# Reading a nanobody interface on ubiquitin-like small modifier protein 1

The target is ubiquitin-like small modifier protein 1 from Candidatus Binatus sp., and the binder is a nanobody.

Target sequence: MSIAMVFHLPSALRRFAGDNEVVEMGLALDVRMTISDAFVMLGGDYPAIRQRVLDDQNNIRRHVNVFVNGENVRFMQGGQTQVSNDSEVWIYPALSGG

Starting nanobody: QVQLVESGGGLVQAGGTLKLSCAASGSISNIYYMAWYRQAPGKQRELVASILISGRTEYADSVKGRFTISKDNAENTLYLRMNSLKPEDTAVYYCKADQRRGRSSTEYWGQGTQVTVSS

In silico complex, binder last:
Amino acid sequence: MSIAMVFHLPSALRRFAGDNEVVEMGLALDVRMTISDAFVMLGGDYPAIRQRVLDDQNNIRRHVNVFVNGENVRFMQGGQTQVSNDSEVWIYPALSGG
Amino acid sequence: QVQLVESGGGLVQAGGTLKLSCAASGSISNIYYMAWYRQAPGKQRELVASILISGRTEYADSVKGRFTISKDNAENTLYLRMNSLKPEDTAVYYCKADQRRGRSSTEYWGQGTQVTVSS
Repeated sequence: MSIAMVFHLPSALRRFAGDNEVVEMGLALDVRMTISDAFVMLGGDYPAIRQRVLDDQNNIRRHVNVFVNGENVRFMQGGQTQVSNDSEVWIYPALSGG
Repeated sequence: QVQLVESGGGLVQAGGTLKLSCAASGSISNIYYMAWYRQAPGKQRELVASILISGRTEYADSVKGRFTISKDNAENTLYLRMNSLKPEDTAVYYCKADQRRGRSSTEYWGQGTQVTVSS
């Protein structure tokens, strides 16, 4: 049974995912990836979400906050923060929370 | 419904170079991970090199600096350039692809291509 990575979308992004509040994305259990890799992969189905989270160099845009399992990745390894199938990701625009 | 076909194997002397190819066909959307594995007789299949849809690569320690993985997205073909080959690189080399469908991931394997490195 595959456990899936869970992305919690802010209201501004839900229209790009069929108005869903959550998008799930499964990985093979032994694949290692970073949060930037995960957004590139998510962009295969949701290119508008990827475009709003990542810049052209696959860095997380400075006005976007990304939390993995409750921690903001900017206090971890940024876009290089490791993720796995049971990771929960929250995407939060910096403008609304300062 | 993804088909993977490896080619480029053969017999080569130690120190030589080979380039393996893996052509992917069928319903190939959302392939997010491709890799080369190898298996020598009596040994476990081991990861040689992998590439993510983002372009990030990983290599087994035993091949770092000698092997290069790359992918041609337009032709849906995975490559492995193998330089400075050693007899211990002798194995059947397999292409793997992982395809995402929503919450699930399906793996596909090729039939393998033999690489033999003589001393």

The site combines a helical face (target D37, V40, M41, D45), a strand (E24, M25) and the loop from G26 to T34. Numbering is sequential along each chain, not by an antibody scheme.

All structures here are modeled, and every effect on binding is a prediction, not a measurement. Each trial mutates the parent sequence, the best nanobody up to that point, and is compared with it.

## Trial 1: S54G and R56V

This CDR2 pair is predicted to bind far more weakly. In the parent, S54 hydrogen-bonds to target D37 and R56 forms a salt bridge with it. Neither glycine nor valine offers such a side chain, but the variant cannot be placed reliably, so its contacts are unknown. The parent stays.

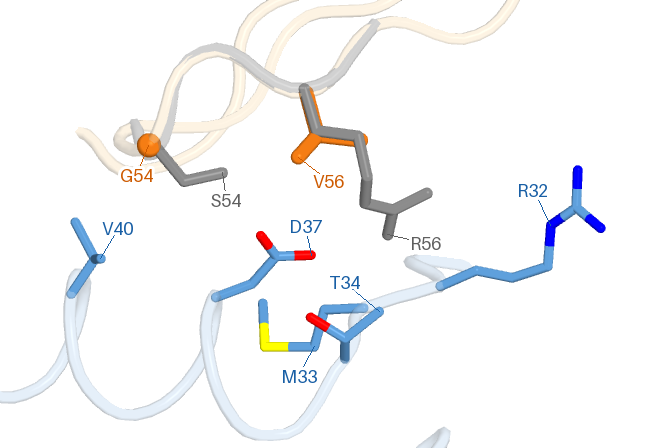
S54G and R56V, laid onto the parent's pose near target D37 and V40, with old side chains gray, new ones orange and target residues blue. These views use one predicted model apiece and draw its polar contacts as dashes; a bond that most other predictions lack is treated as absent in the text.

## Trial 2: S104L and S105T

Predicted binding is stronger with these CDR3 mutations, and both are carried forward. S104 had no stable contact, whereas leucine grazes target S2 and G26. Position 105 shifts from target L27 to A28. Added nonpolar surface may suit this loop, though neither mutation is isolated.

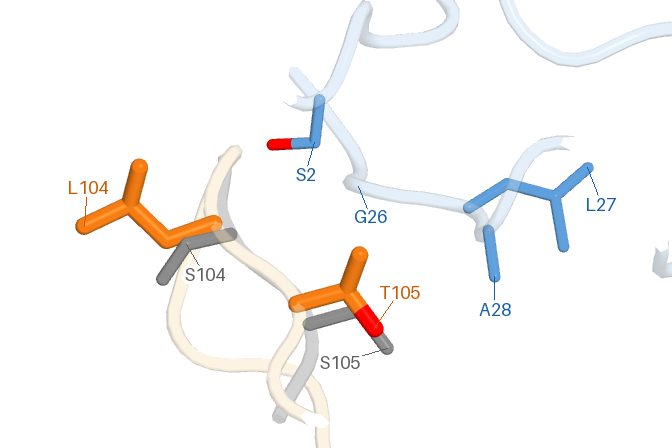
S104L and S105T beside target S2, G26, L27 and A28.

## Trial 3: R56L and R100S

The variant scores far below the parent and is dropped. Its CDR2 loses the salt bridge to target D37, and its CDR3 the one to D45, although S100 hydrogen-bonds to the target's G26 backbone. Binder Y33 and L52 also lose contacts. The cost cannot be divided between the mutations.

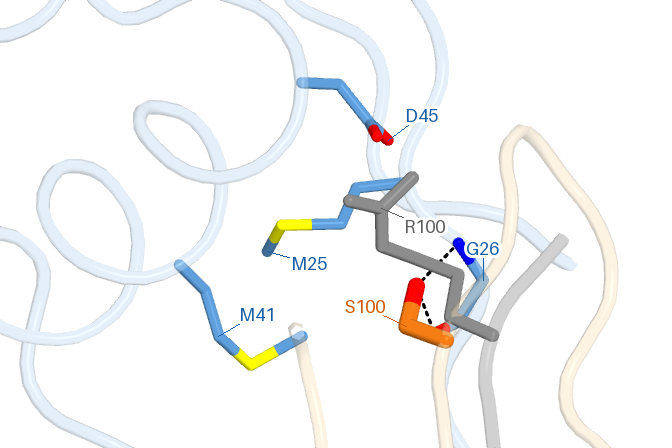
R100S with target M25, G26, M41 and D45.

## Trial 4: Y33F and L52Q

Together these are computed to be highly unfavorable, and neither is kept. Y33 in CDR1 rests against target V31, and L52 in CDR2 against M33 and D37. Removing a hydroxyl and making the leucine polar could each matter, but the modeled complex is too uncertain to tell.

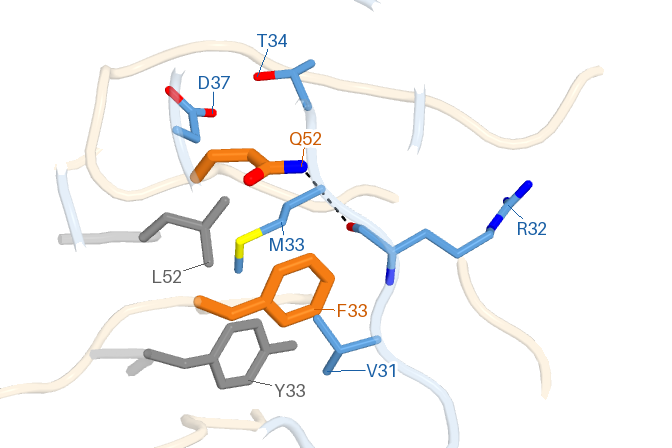
Y33F and L52Q near target V31, M33 and D37.

## Trial 5: D98Y

D98Y is predicted to bind more tightly and becomes the parent. The CDR3 aspartate sat near target D30, a like charge. Tyrosine lies against A28, D30 and V31 and hydrogen-bonds to D30, so the gain probably combines relieved repulsion with new packing.

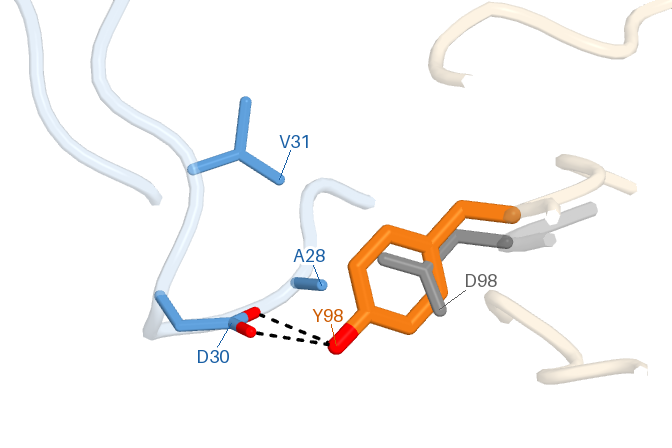
D98Y against target A28, D30 and V31.

## Trial 6: S54N and E58Q

Predicted binding is much weaker for this CDR2 pair, which is discarded. N54 still hydrogen-bonds to target D37 but lacks serine's packing against D37 and V40. Neutral Q58 gives up the salt bridge to target R32, and binder N30 loses its hydrogen bond to D45. Either mutation could be responsible.

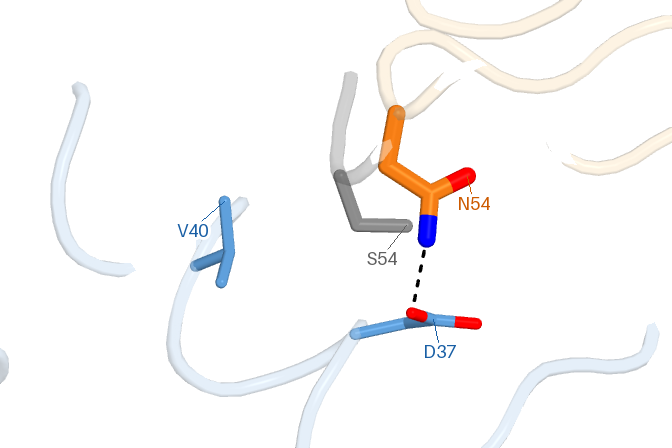
S54N beside target D37 and V40.

## Trial 7: Y33N

Y33N scores below the parent, so tyrosine stays. Both side chains touch target V31, and nearby contacts are both gained and lost, giving no clear explanation. An aromatic ring may simply cover valine better than a small amide does.

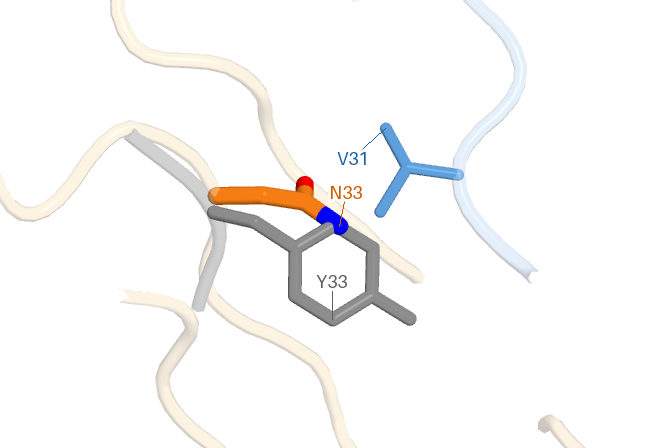
Y33N next to target V31.

## Trial 8: Y33R and R56A

This combination is predicted to bind far more weakly and is set aside. It puts a charge where Y33 met hydrophobic target V31, and removes the arginine that pairs with D37 and hydrogen-bonds to T34 and Q80. No dependable pose emerges to show which matters more.

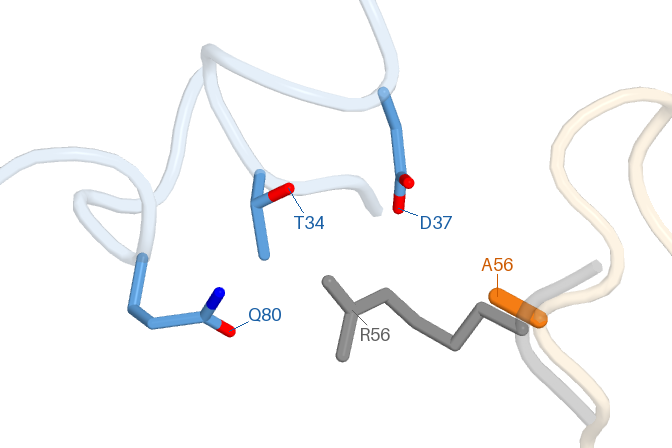
R56A near target T34, D37 and Q80.

## Trial 9: R100N

R100N is computed to be favorable and is carried forward. In CDR3, arginine lay along target M25, G26 and M41 and formed a salt bridge with D45. Asparagine keeps the M41 contact and hydrogen-bonds to the G26 backbone. That short-range bond may be worth more here than an ion pair made by a long, flexible side chain.

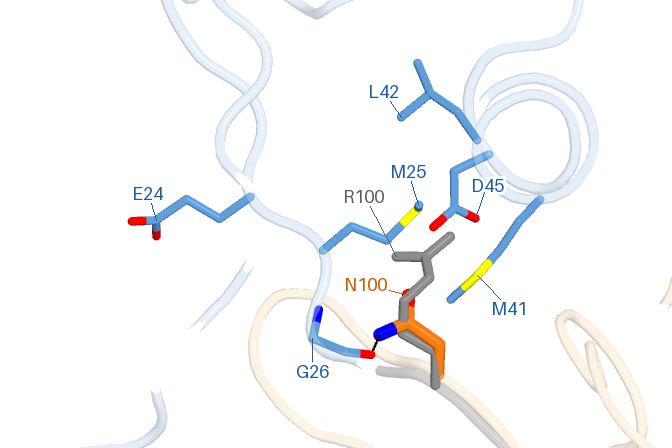
R100N among target M25, G26, M41 and D45.

## Trial 10: Y32I

Y32I scores far below the parent and is not kept. The CDR1 tyrosine touches target M33 and M41 while hydrogen-bonding to the A28 backbone. Isoleucine retains only M41, suggesting that the position needs tyrosine's reach and polar tip to span helix and loop.

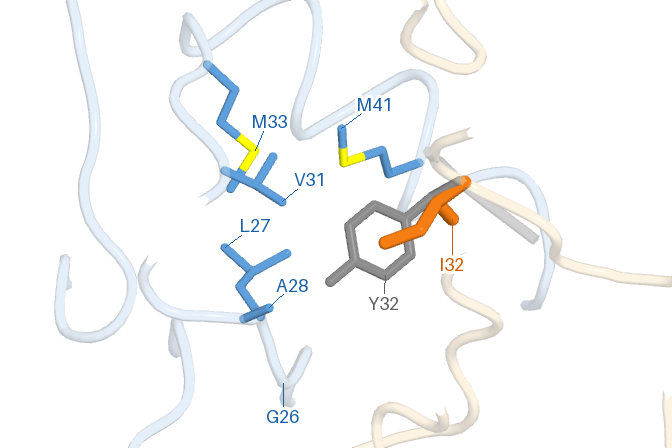
Y32I between target A28, M33 and M41.

## Trial 11: R56T and N100Q

Predicted binding is weaker, and the parent stands. T56 replaces the salt bridge to target D37 with a hydrogen bond. The longer Q100 touches M25, G26 and M41 but misses the G26 backbone bond, which binder T105 also loses. Both mutations alter a polar anchor, so their effects cannot be separated.

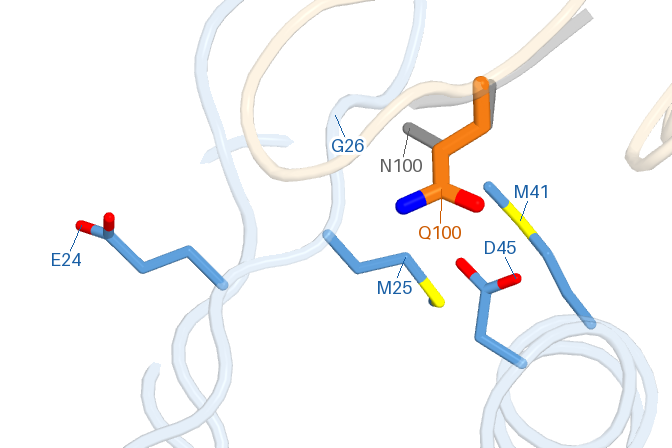
N100Q near target M25, G26 and M41.

## Trial 12: R56M

On its own, R56M is predicted to bind much more weakly, and arginine is retained. Methionine only brushes target T34 and cannot pair with D37. Since it is also long and flexible, the missing charged group is the likely cause, consistent with the other replacements here.

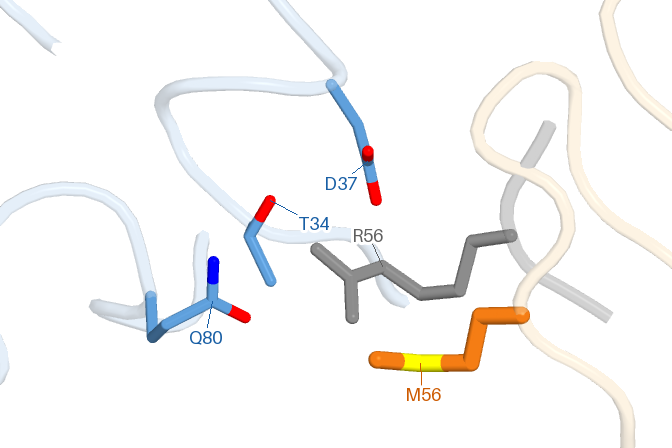
R56M near target T34, D37 and Q80.

## Trial 13: L52F

L52F scores level with the parent, which is unchanged. In this parent, the CDR2 leucine touches only target D37, while phenylalanine also reaches V31, R32 and M33. There is room for a ring, but the wider contact brings no predicted benefit.

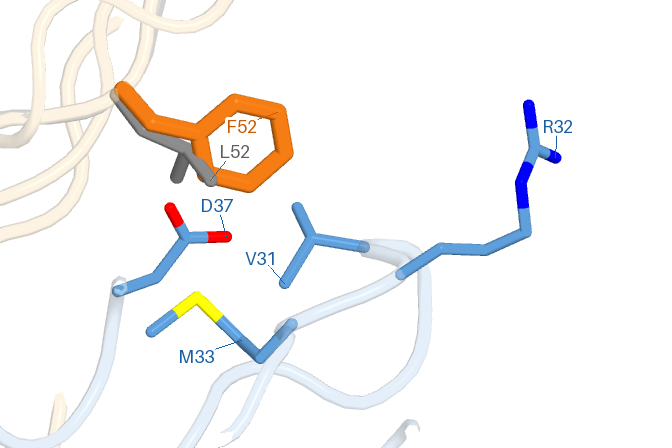
L52F against target V31, R32, M33 and D37.

## Trial 14: T105S

Predicted binding is essentially unchanged by T105S, and threonine stays. Serine keeps the hydrogen bond to the target's G26 backbone but loses contact with A28. In this background, threonine's methyl group appears dispensable.

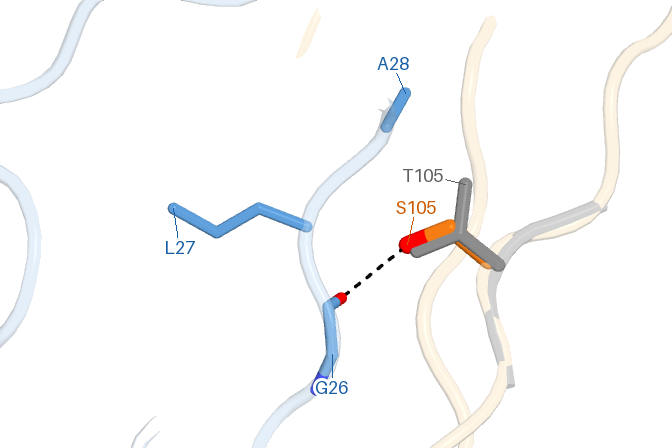
T105S beside target G26, L27 and A28.

## Trial 15: Y32I and L52Y

The pair is computed to be strongly unfavorable and is dropped. Y52 spreads over target V31, R32, M33 and D37 and hydrogen-bonds to the R32 backbone, while I32 again keeps only M41. Y32I alone carried a large predicted penalty, which the new contacts at position 52 do not overcome.

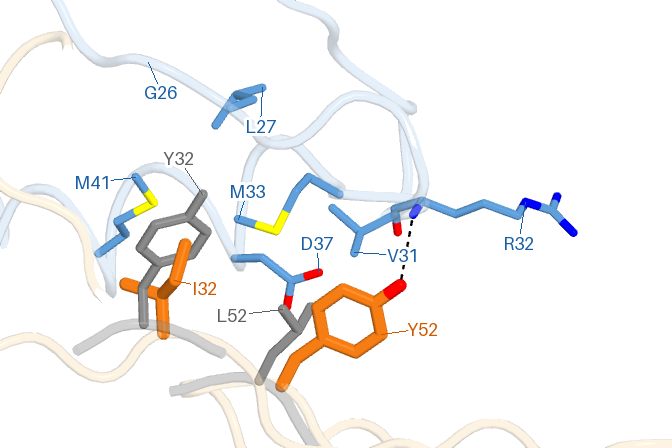
Y32I and L52Y around target V31, R32, M33, D37 and M41.

## Trial 16: S54E

With S54E, predicted binding is far weaker, so serine remains. Glutamate still touches target D37 and V40 and gains a hydrogen bond to target N58, but it sets a negative charge beside D37. That repulsion, plus the lost salt bridge from binder E58 to target R32, plausibly explains the drop.

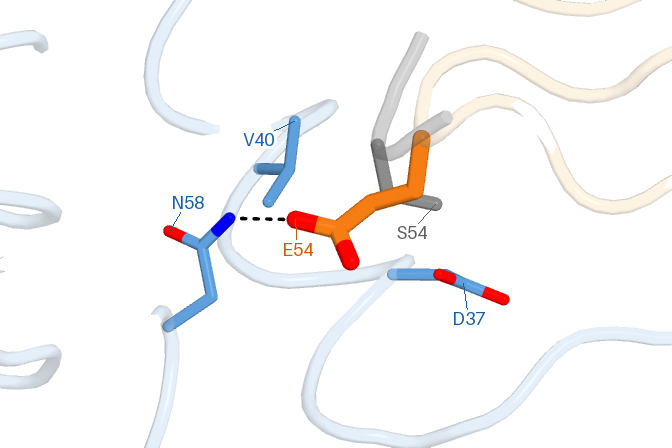
S54E with target D37, V40 and N58.

## Trial 17: N100D and G102L

These CDR3 mutations score far below the parent and are discarded. D100 still touches target M41, but its side chain cannot donate asparagine's hydrogen bond to G26. L102 loses glycine's backbone-to-backbone bond with the same residue, perhaps by reshaping the loop. Neither loss is tested alone.

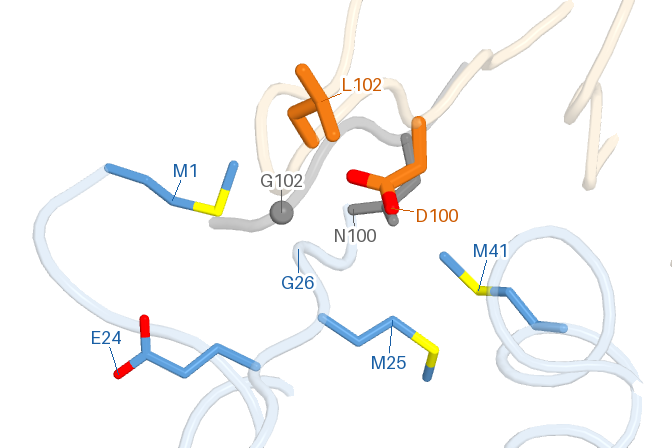
N100D and G102L near target M25, G26 and M41.

## Trial 18: Y98D

This reversal is predicted to bind more weakly, and tyrosine is kept. Aspartate makes only glancing contact with target A28 and V31 and loses the hydrogen bond to D30, supporting the reading of trial 5.

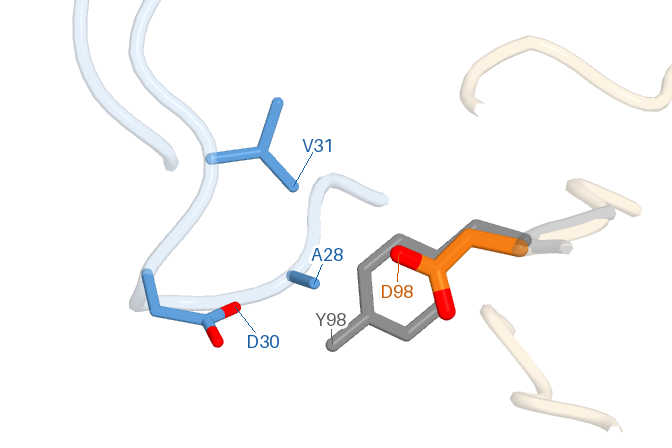
Y98D beside target A28, D30 and V31.

## The resulting design

The best design carries D98Y, R100N, S104L and S105T, all in CDR3. It is predicted to bind far more tightly than the starting nanobody, and its interface is modeled with confidence.

Final nanobody: QVQLVESGGGLVQAGGTLKLSCAASGSISNIYYMAWYRQAPGKQRELVASILISGRTEYADSVKGRFTISKDNAENTLYLRMNSLKPEDTAVYYCKAYQNRGRLTTEYWGQGTQVTVSS

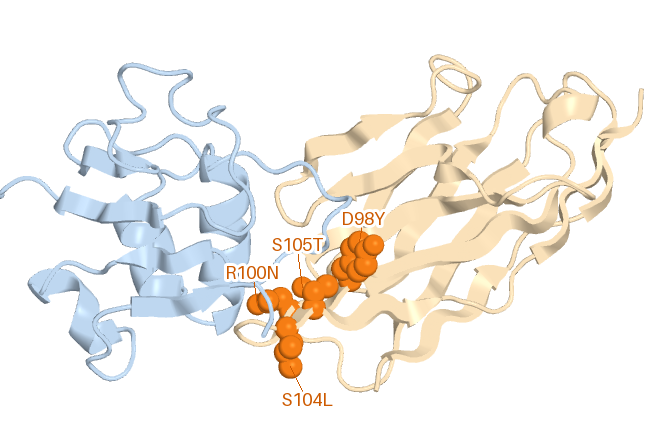
The final complex, with the target pale blue, the binder pale orange and side chains that differ from the start as orange spheres.

## What this target wants from a binder

At target D37, the predictions favor a positive arginine at binder position 56 and a small, neutral serine at 54. Against the target's loop they favor tyrosines: Y32 linking A28 to M33 and M41, Y33 covering V31, and Y98 meeting A28, D30 and V31.

At the target's G26 backbone, they favor hydrogen bonds from a short amide at binder position 100 and a small hydroxyl side chain at 105. Binder G102, which also bonds to G26, and E58, which pairs with target R32, seem worth keeping, though each is changed only alongside another mutation. Position 52 accepts leucine or phenylalanine.

The predictions argue against acidic side chains facing target D30 or D37, against removing the charge at binder position 56, and against trading the interface tyrosines for smaller residues.